The target was a thioredoxin family protein from Enterococcus: MLSEKTDLENTEAFNKESVKDLRKLSTKDINGKDFTSKDFEKYDLTMVNVFATWCTACVKEIPDLVEVQNEMKSKGVNIVGVVTDPVDDNGENKEAIEKSKLIHEKTKASYPFLMPDKTNFNGRLNGIQAMPETFFVDSNGETKVVLDKAIRICMECIGIG

The starting binder was a 92-residue minibinder: GMSPKAKRNLKLILEIIANVYKAIKKMKVSKEEKEELYIQMGIIIYLLMMAKYLKSKKLEKQAKRIFKKILKKYPKEMKGVKKAIEKYIKAN

Modelled complex:
Amino acid sequence: MLSEKTDLENTEAFNKESVKDLRKLSTKDINGKDFTSKDFEKYDLTMVNVFATWCTACVKEIPDLVEVQNEMKSKGVNIVGVVTDPVDDNGENKEAIEKSKLIHEKTKASYPFLMPDKTNFNGRLNGIQAMPETFFVDSNGETKVVLDKAIRICMECIGIG
Amino acid sequence: GMSPKAKRNLKLILEIIANVYKAIKKMKVSKEEKEELYIQMGIIIYLLMMAKYLKSKKLEKQAKRIFKKILKKYPKEMKGVKKAIEKYIKAN
Repeated sequence: MLSEKTDLENTEAFNKESVKDLRKLSTKDINGKDFTSKDFEKYDLTMVNVFATWCTACVKEIPDLVEVQNEMKSKGVNIVGVVTDPVDDNGENKEAIEKSKLIHEKTKASYPFLMPDKTNFNGRLNGIQAMPETFFVDSNGETKVVLDKAIRICMECIGIG
Repeated sequence: GMSPKAKRNLKLILEIIANVYKAIKKMKVSKEEKEELYIQMGIIIYLLMMAKYLKSKKLEKQAKRIFKKILKKYPKEMKGVKKAIEKYIKAN
């Protein structure tokens, strides 16, 4: 029977607060530079923008995200990208890596494009159906699934006036 | 590309989220209370964004009502969150 709490509060997702945290993240960006959970410690909040090189709409928005990141760093907010198609079922896709580097250069991105690690970011990257996908990580590498879910679904709300 | 309005709103939402994490992280309350606060703040932020998207004063009032209860219990701790939320509402 229905709970007196809101439907959002009653979903299974609201009760799973830490299953997919990034406290032990160890990955590399498209240039082979390490990115680990320690890189989250510098900010109160890191917005993670998940995209693929074939997503034209995703790529088109990167310059806008660069502008946002440049303004928000002084307020404790960082942005990083995760580009997914450089790592597929066959391992690294060198063509997608080179395309990612070209995108990074042409958009003048001031933030790294990270690649999925072997755990697919502790499963957080599993099952992504639509791109871009956005989620948030605190200074400890933790996500709050309830807060992340609520904000993630409203990226369209922000972009549609 | 993002419209100037969309970029403005993204910055305002990011500021709210950052203030929520900052405030709750340093609160001296139980882990269970912190988890409840994260749930309630997620609901509040969702309602604020949907109120703007749907042009619904009802949803905005609901978000304000929920936040008011939190603010009464934690007025000092939520001061930064309050200011960030007010900035978002004023802009929209």

The binder's first two helices lay across a largely hydrophobic site, formed by target strand residues Leu45, Met47, Val77 and Phe136 and helical residues including Val68, Ile151 and Ile158. Charged target residues such as Asp64, Glu67 and Glu71 lined the edge. All structures and outcomes here were computed, not measured. Every mutation was made in the binder, starting from the baseline, the best design up to that point.

The first step combined Gly1→Pro, Leu10→Arg and Tyr53→Arg. Gly1 had grazed the target near Asp64, Leu10 had nestled against its Val68, Met155 and Ile158, and Tyr53 had rested on its Cys157 and Ile160. The variant was predicted to bind far worse and was dropped. Arg10 left the hydrophobic patch for a salt bridge with target Glu61, and binder Met2 lost its backbone hydrogen bond to target Asp64. The new salt bridge probably could not repay the lost packing.

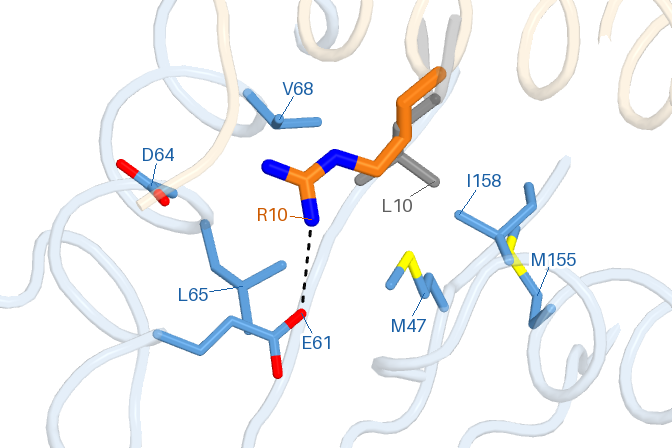
Leu10→Arg near target Glu61, Val68, Met155 and Ile158, with the old side chain gray, the new one orange and target residues blue. The close-ups each come from a single predicted structure, whose polar contacts are dashed; only those that persist from model to model count as bonds in the text.

Next, Tyr53→Arg was paired with Ile39→Ala, whose isoleucine had only brushed target Val146. The modelled grip was about as tight, so the baseline stayed. Ala39 made only faint contact, and Arg53 still reached target Ile160. Arg53 was therefore unlikely to explain the previous loss by itself.

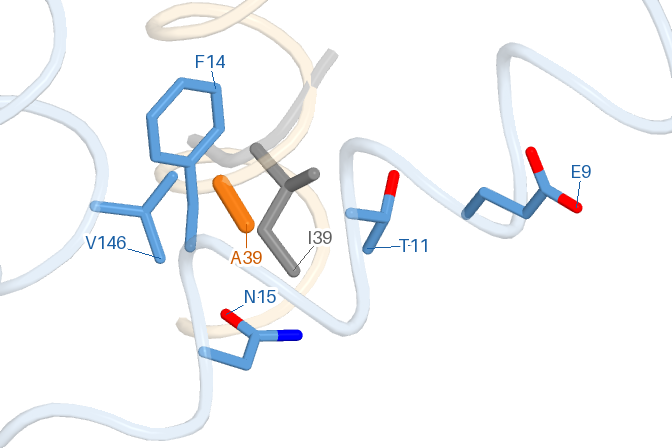
Ile39→Ala near target Thr11 and Val146.

Met2→Leu and Ile43→Ser followed. Met2 had lain against target Asp64, and Ile43 had skimmed target Leu8. Predicted binding stayed flat, and neither was kept. Ser43 had no lasting contact, while Leu2 added target Glu61 and Ile160 and retained the hydrogen bond to Asp64, which, coming from the backbone, needed no particular side chain.

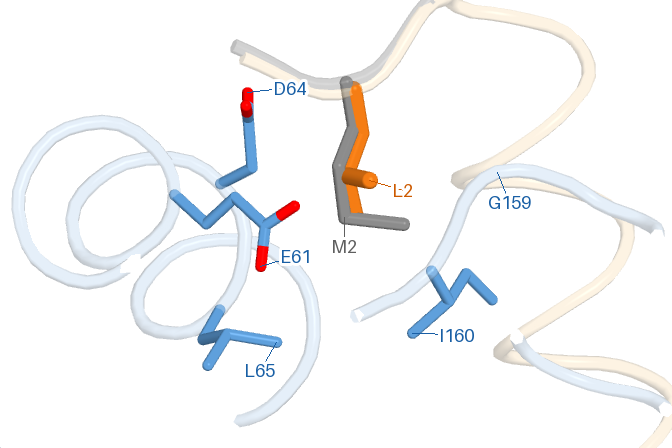
Met2→Leu near target Glu61, Asp64 and Ile160.

Ile39→Phe came with Ile44→Val and Lys68→Arg. Of the old residues, only Ile39 had reached the target, lightly, at Val146. The variant showed essentially unchanged computed binding and was set aside. Phe39 spread over target Glu9, Phe14, Lys16 and Val146, while the other two stayed clear. Extra contact here evidently counted for little.

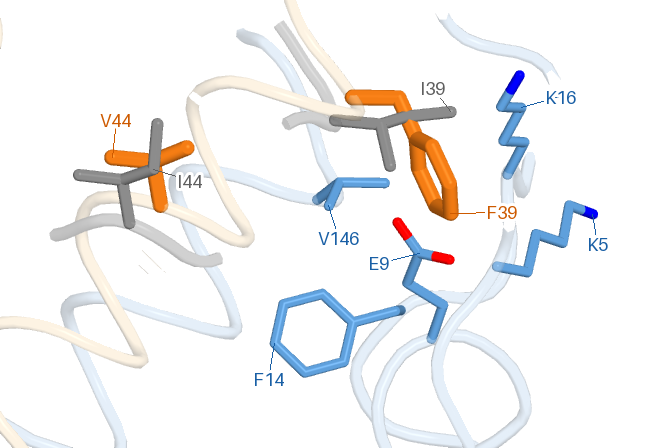
Ile39→Phe and Ile44→Val, with target Glu9, Phe14, Lys16 and Val146.

Lys25→Leu and Met50→Lys replaced a hydrogen bond donor to target Ser139 and a side chain resting on target Cys154. The prediction was for improved binding, and this became the baseline. Both new residues made only light contact, and binder Lys22 lost its salt bridge to target Asp44, but binder Tyr21 gained target Phe136 and Val137. Better seating of that ring may have helped, though neither mutation could be credited alone.

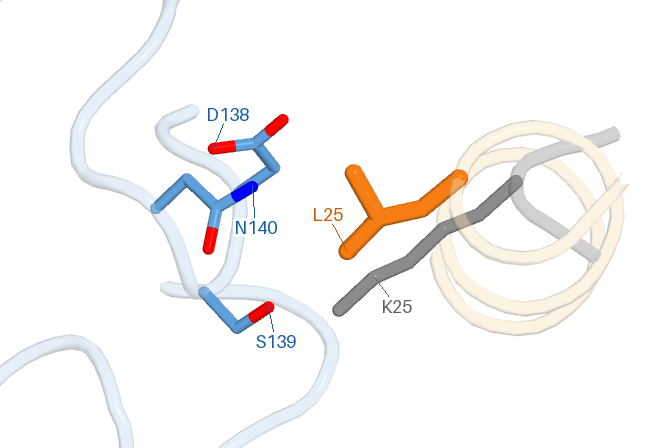
Lys25→Leu near target Asp138, Ser139 and Asn140.

Then came Leu10→Met and Tyr46→Phe. Leu10 had been touching target Val68, Ile158 and Ile160, and Tyr46 target Leu8 and Ile153. I read the prediction as a loss for binding, and the pair was discarded. Met10 exchanged target Ile160 for Leu65, and Phe46 made only glancing contacts. Either leucine's branched shape or tyrosine's hydroxyl may have mattered to the fit.

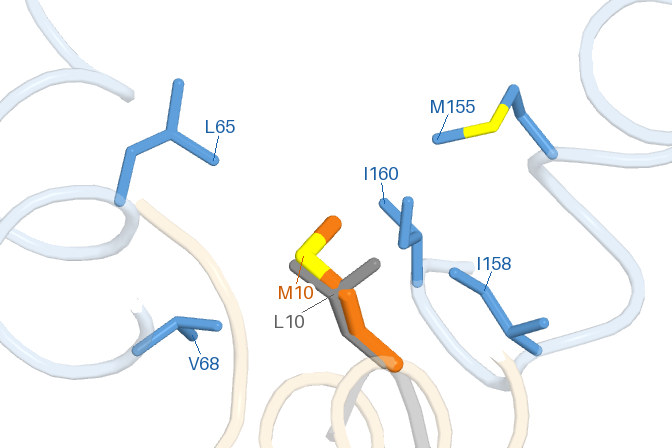
Leu10→Met near target Leu65, Val68, Ile158 and Ile160.

Another step joined Lys7→Glu, Leu10→Arg and Leu25→Ile. Lys7 had formed salt bridges with target Asp64 and Glu67, Leu10 had occupied its hydrophobic patch, and Leu25 had grazed the target loop around Ser139. The variant was predicted to bind far worse and was rejected. The pose shifted: Arg10 turned to target Glu61 and Thr134, Glu7 lost the salt bridges, and Ile25 met target Lys144. Arginine again seemed a poor match for a greasy patch, and glutamate beside target acids may have added repulsion.

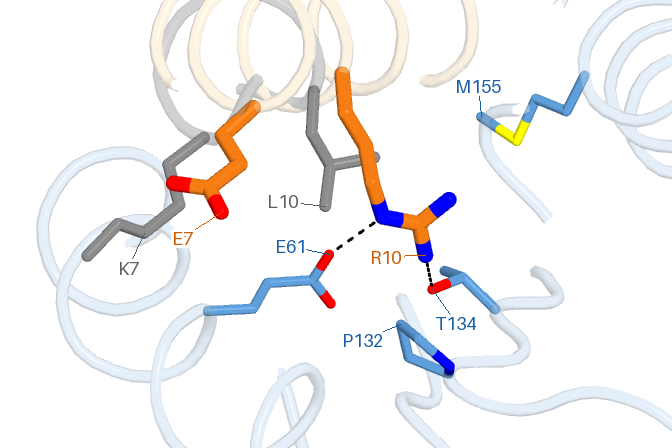
Leu10→Arg and Lys7→Glu, with the old binder laid onto the new pose, and target Glu61, Pro132, Thr134 and Met155.

Ile39→Phe was then tried with Gly42→Ala. Ile39 had leaned on target Val146, and Gly42 had sat close to target Leu8, Leu147 and Ala150. The expected grip was much the same, leaving the baseline in place. Phe39 again spread out, and Ala42 met target Phe14, Val146 and Leu147. Losses elsewhere, including binder Leu10's contact with target Ile158, may have offset these gains.

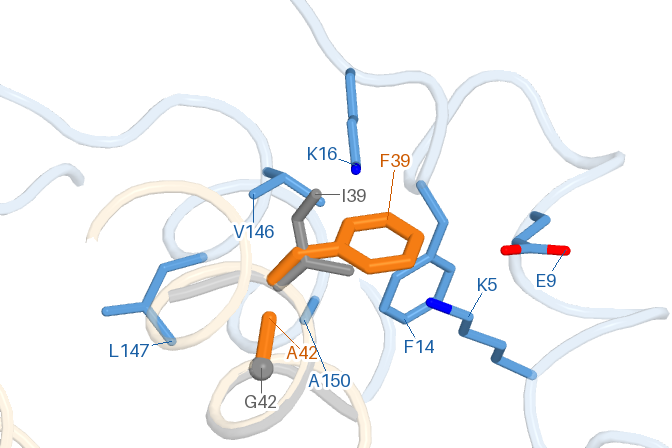
Ile39→Phe and Gly42→Ala near target Glu9, Phe14, Val146 and Leu147.

Asn9→Ile and Lys22→Leu changed residues lying against target Ile158 and Asp44, respectively. Predicted binding went down, and both were dropped. Ile9 kept its partner, but Leu22 hardly reached the aspartate, and binder Tyr21 lost target Phe136 and Val137. Leucine cannot complement an acid as lysine can, which may have unsettled the neighboring ring.

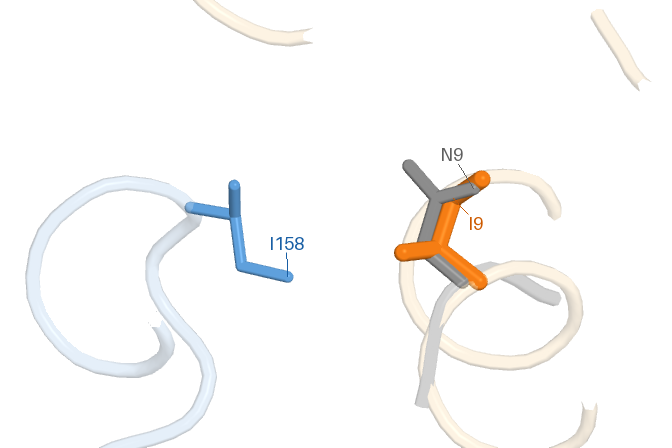
Asn9→Ile beside target Ile158.

Tyr21→Phe, Lys26→Ser and Ile39→Phe came next. Tyr21 had sat among target Leu45, Phe136, Val137, Asp138, Lys144 and Leu147, Lys26 had no lasting contact, and Ile39 had touched target Val146. The variant showed improved computed binding and became the baseline. Phe21 kept the same neighbors, Ser26 stayed clear, Phe39 added target Glu9, and binder Leu14 gained target Leu45. Since Phe39 had brought no gain earlier, shedding a hydroxyl in a largely nonpolar pocket was a plausible, though untested, explanation.

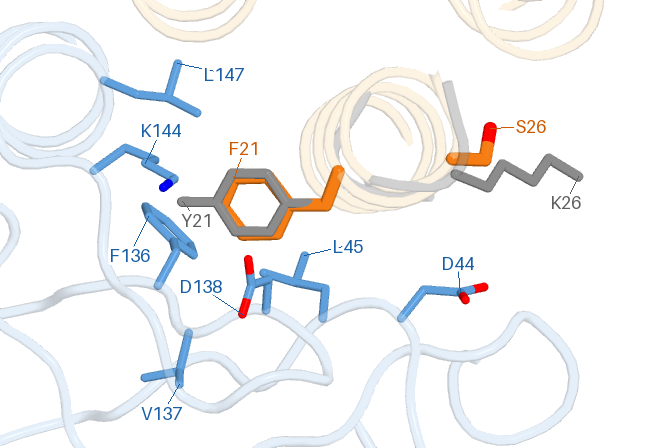
Tyr21→Phe and Lys26→Ser, with target Leu45, Phe136, Val137, Lys144 and Leu147.

Phe21→Leu, Lys22→Leu and Ile45→Tyr altered the ring in that pocket, the partner of target Asp44, and a residue skimming target Leu147 and Ile151. The prediction was for much weaker binding, so the baseline held. Leu21 lost target Phe136, Val137 and Leu147, Leu22 again hardly reached Asp44, and Tyr45 pressed on target Ala150 and Ile151. An underfilled pocket was a likely cause, though the other mutations could have contributed.

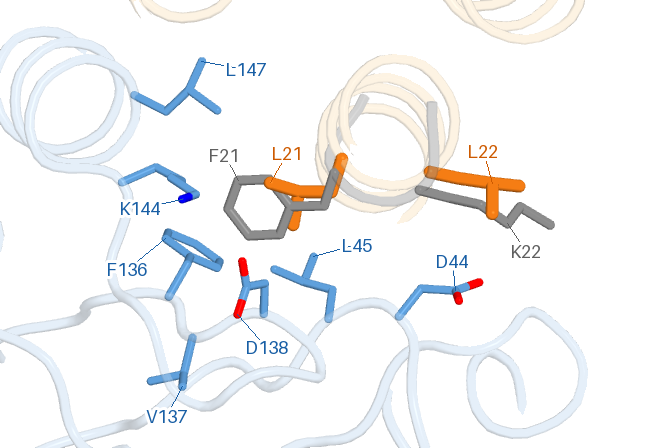
Phe21→Leu and Lys22→Leu near target Asp44, Leu45, Phe136, Val137 and Leu147.

Lys11→Phe, Phe39→Val and Ile45→Trp were made together. Lys11 had lain along target Val68 and Met72 and paired with Glu71, Phe39 had covered target Glu9 and Val146, and Ile45 had been at the fringe. As modelled, this was a loss for binding, and it was not kept. Phe11 retained the neighbors without the salt bridge, Val39 moved to target Glu17, and Trp45 met target Ala150, Ile151 and Cys154. Both aromatics tried at position 45 had now accompanied losses, hinting at crowding.

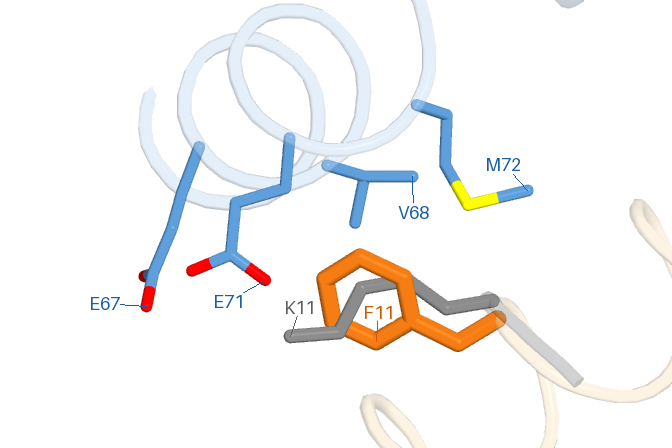
Lys11→Phe near target Val68, Glu71 and Met72.

Glu35→Ser, Lys50→Leu and Tyr53→Trp followed. Glu35 had no steady partner, Lys50 had brushed target Cys154 and Cys157, and Tyr53 had rested on the latter. The variant was predicted to bind about as well and was passed over. All three replacements behaved much like their predecessors, so added hydrophobic bulk apparently found nothing more to fill.

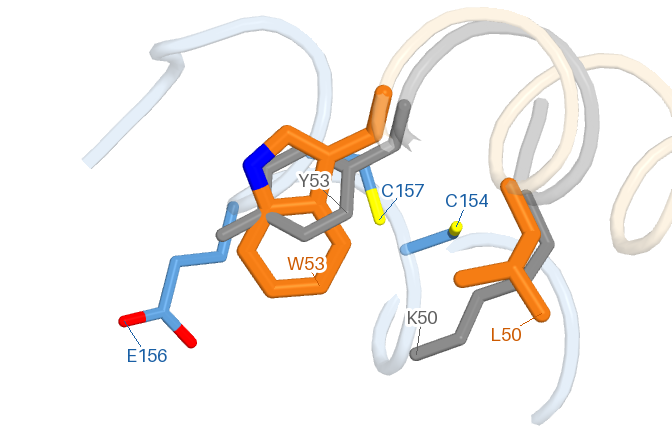
Tyr53→Trp and Lys50→Leu near target Cys154 and Cys157.

Gly1→Ser and Tyr53→His changed a residue grazing target Lys60 and Asp64 and the ring on target Cys157. The modelled grip was about as tight, and the baseline remained. Both positions kept their contacts, suggesting that a smaller ring sufficed at this edge.

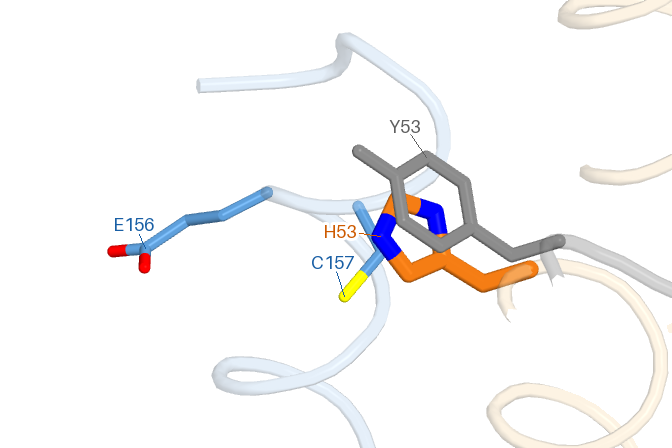
Tyr53→His near target Glu156 and Cys157.

Phe39→Ser, Lys50→Gln and Phe67→Trp came next. Phe39 had contacted target Glu9 and Val146, Lys50 had skimmed target Cys154 and Cys157, and Phe67 had no lasting target contact. Predicted binding stayed level, and none was adopted. Ser39 only brushed Val146, Gln50 settled on Cys154, and Trp67 stayed clear. The ring at position 39 thus seemed dispensable.

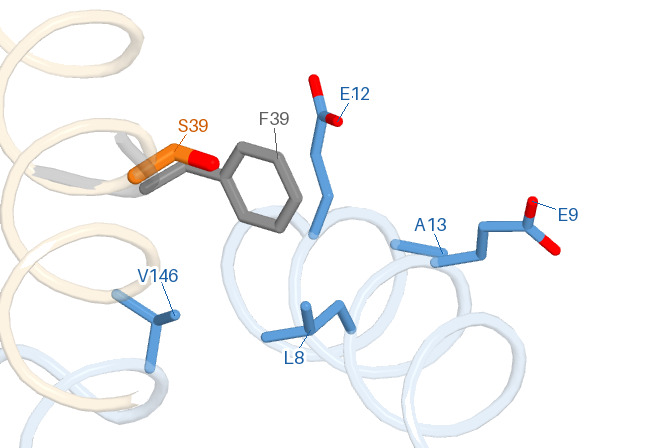
Phe39→Ser near target Glu9 and Val146.

Lys11→Ala and Ile43→Glu replaced the salt bridge partner of target Glu71 and a residue lying against target Glu9. The variant showed little change in computed binding and was set aside. Ala11 touched only target Met72, and Glu43 lost contact. The salt bridge appeared expendable, so its loss alone probably did not explain the Phe11 variant's decline.

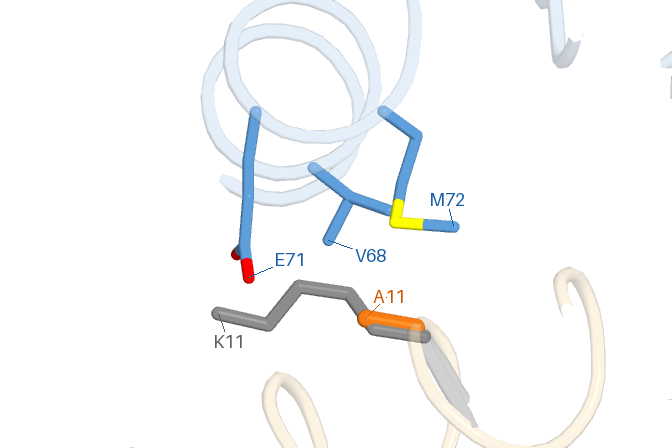
Lys11→Ala near target Val68, Glu71 and Met72.

Lys7→Ile and Ile43→Lys changed the lysine paired with target Asp64 and Glu67 and the neighbor of target Glu9. The prediction was for roughly unchanged binding, and the baseline stood. Ile7 still lay against both acids, while new salt bridges joined Lys43 to target Glu9 and binder Lys11 to target Glu67. These may have compensated for the ones lost.

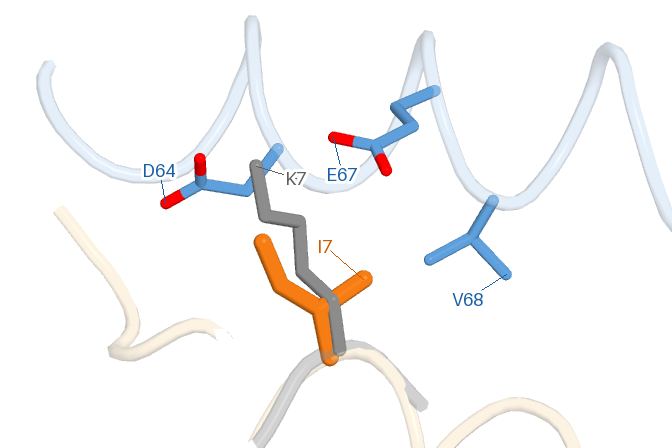
Lys7→Ile near target Asp64, Glu67 and Val68.

The best design overall carried Lys25→Leu and Met50→Lys, together with Tyr21→Phe, Lys26→Ser and Ile39→Phe. It was predicted to bind better than the starting design, with a confidently modelled interface.

Its sequence was: GMSPKAKRNLKLILEIIANVFKAILSMKVSKEEKEELYFQMGIIIYLLMKAKYLKSKKLEKQAKRIFKKILKKYPKEMKGVKKAIEKYIKAN

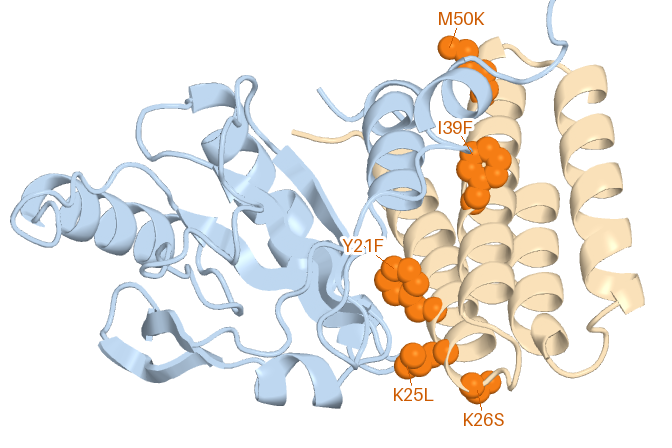
The final complex, with the target pale blue, the binder pale orange and side chains that differ from the start as orange spheres.

The predictions favored an interface carried by hydrophobic residues on the binder's first helix: leucine at position 10 against target Val68, and an aromatic ring at 21, with phenylalanine in the best design, in the pocket around target Leu45, Phe136 and Leu147. Binder Leu14, Ile17, Ala18 and Met49 completed this surface but were never varied. Binder positions 39, 43, 50 and 53 tolerated very different side chains, and individual salt bridges at the rim seemed replaceable.

The choices to avoid, all seen only alongside other mutations, were arginine and possibly methionine at binder position 10, a smaller side chain at 21, glutamate at 7 facing the target's acids, leucine in place of Lys22, and bulky aromatics at 45. Preserving the fit of the hydrophobic center appeared to matter more than adding contacts around its edge.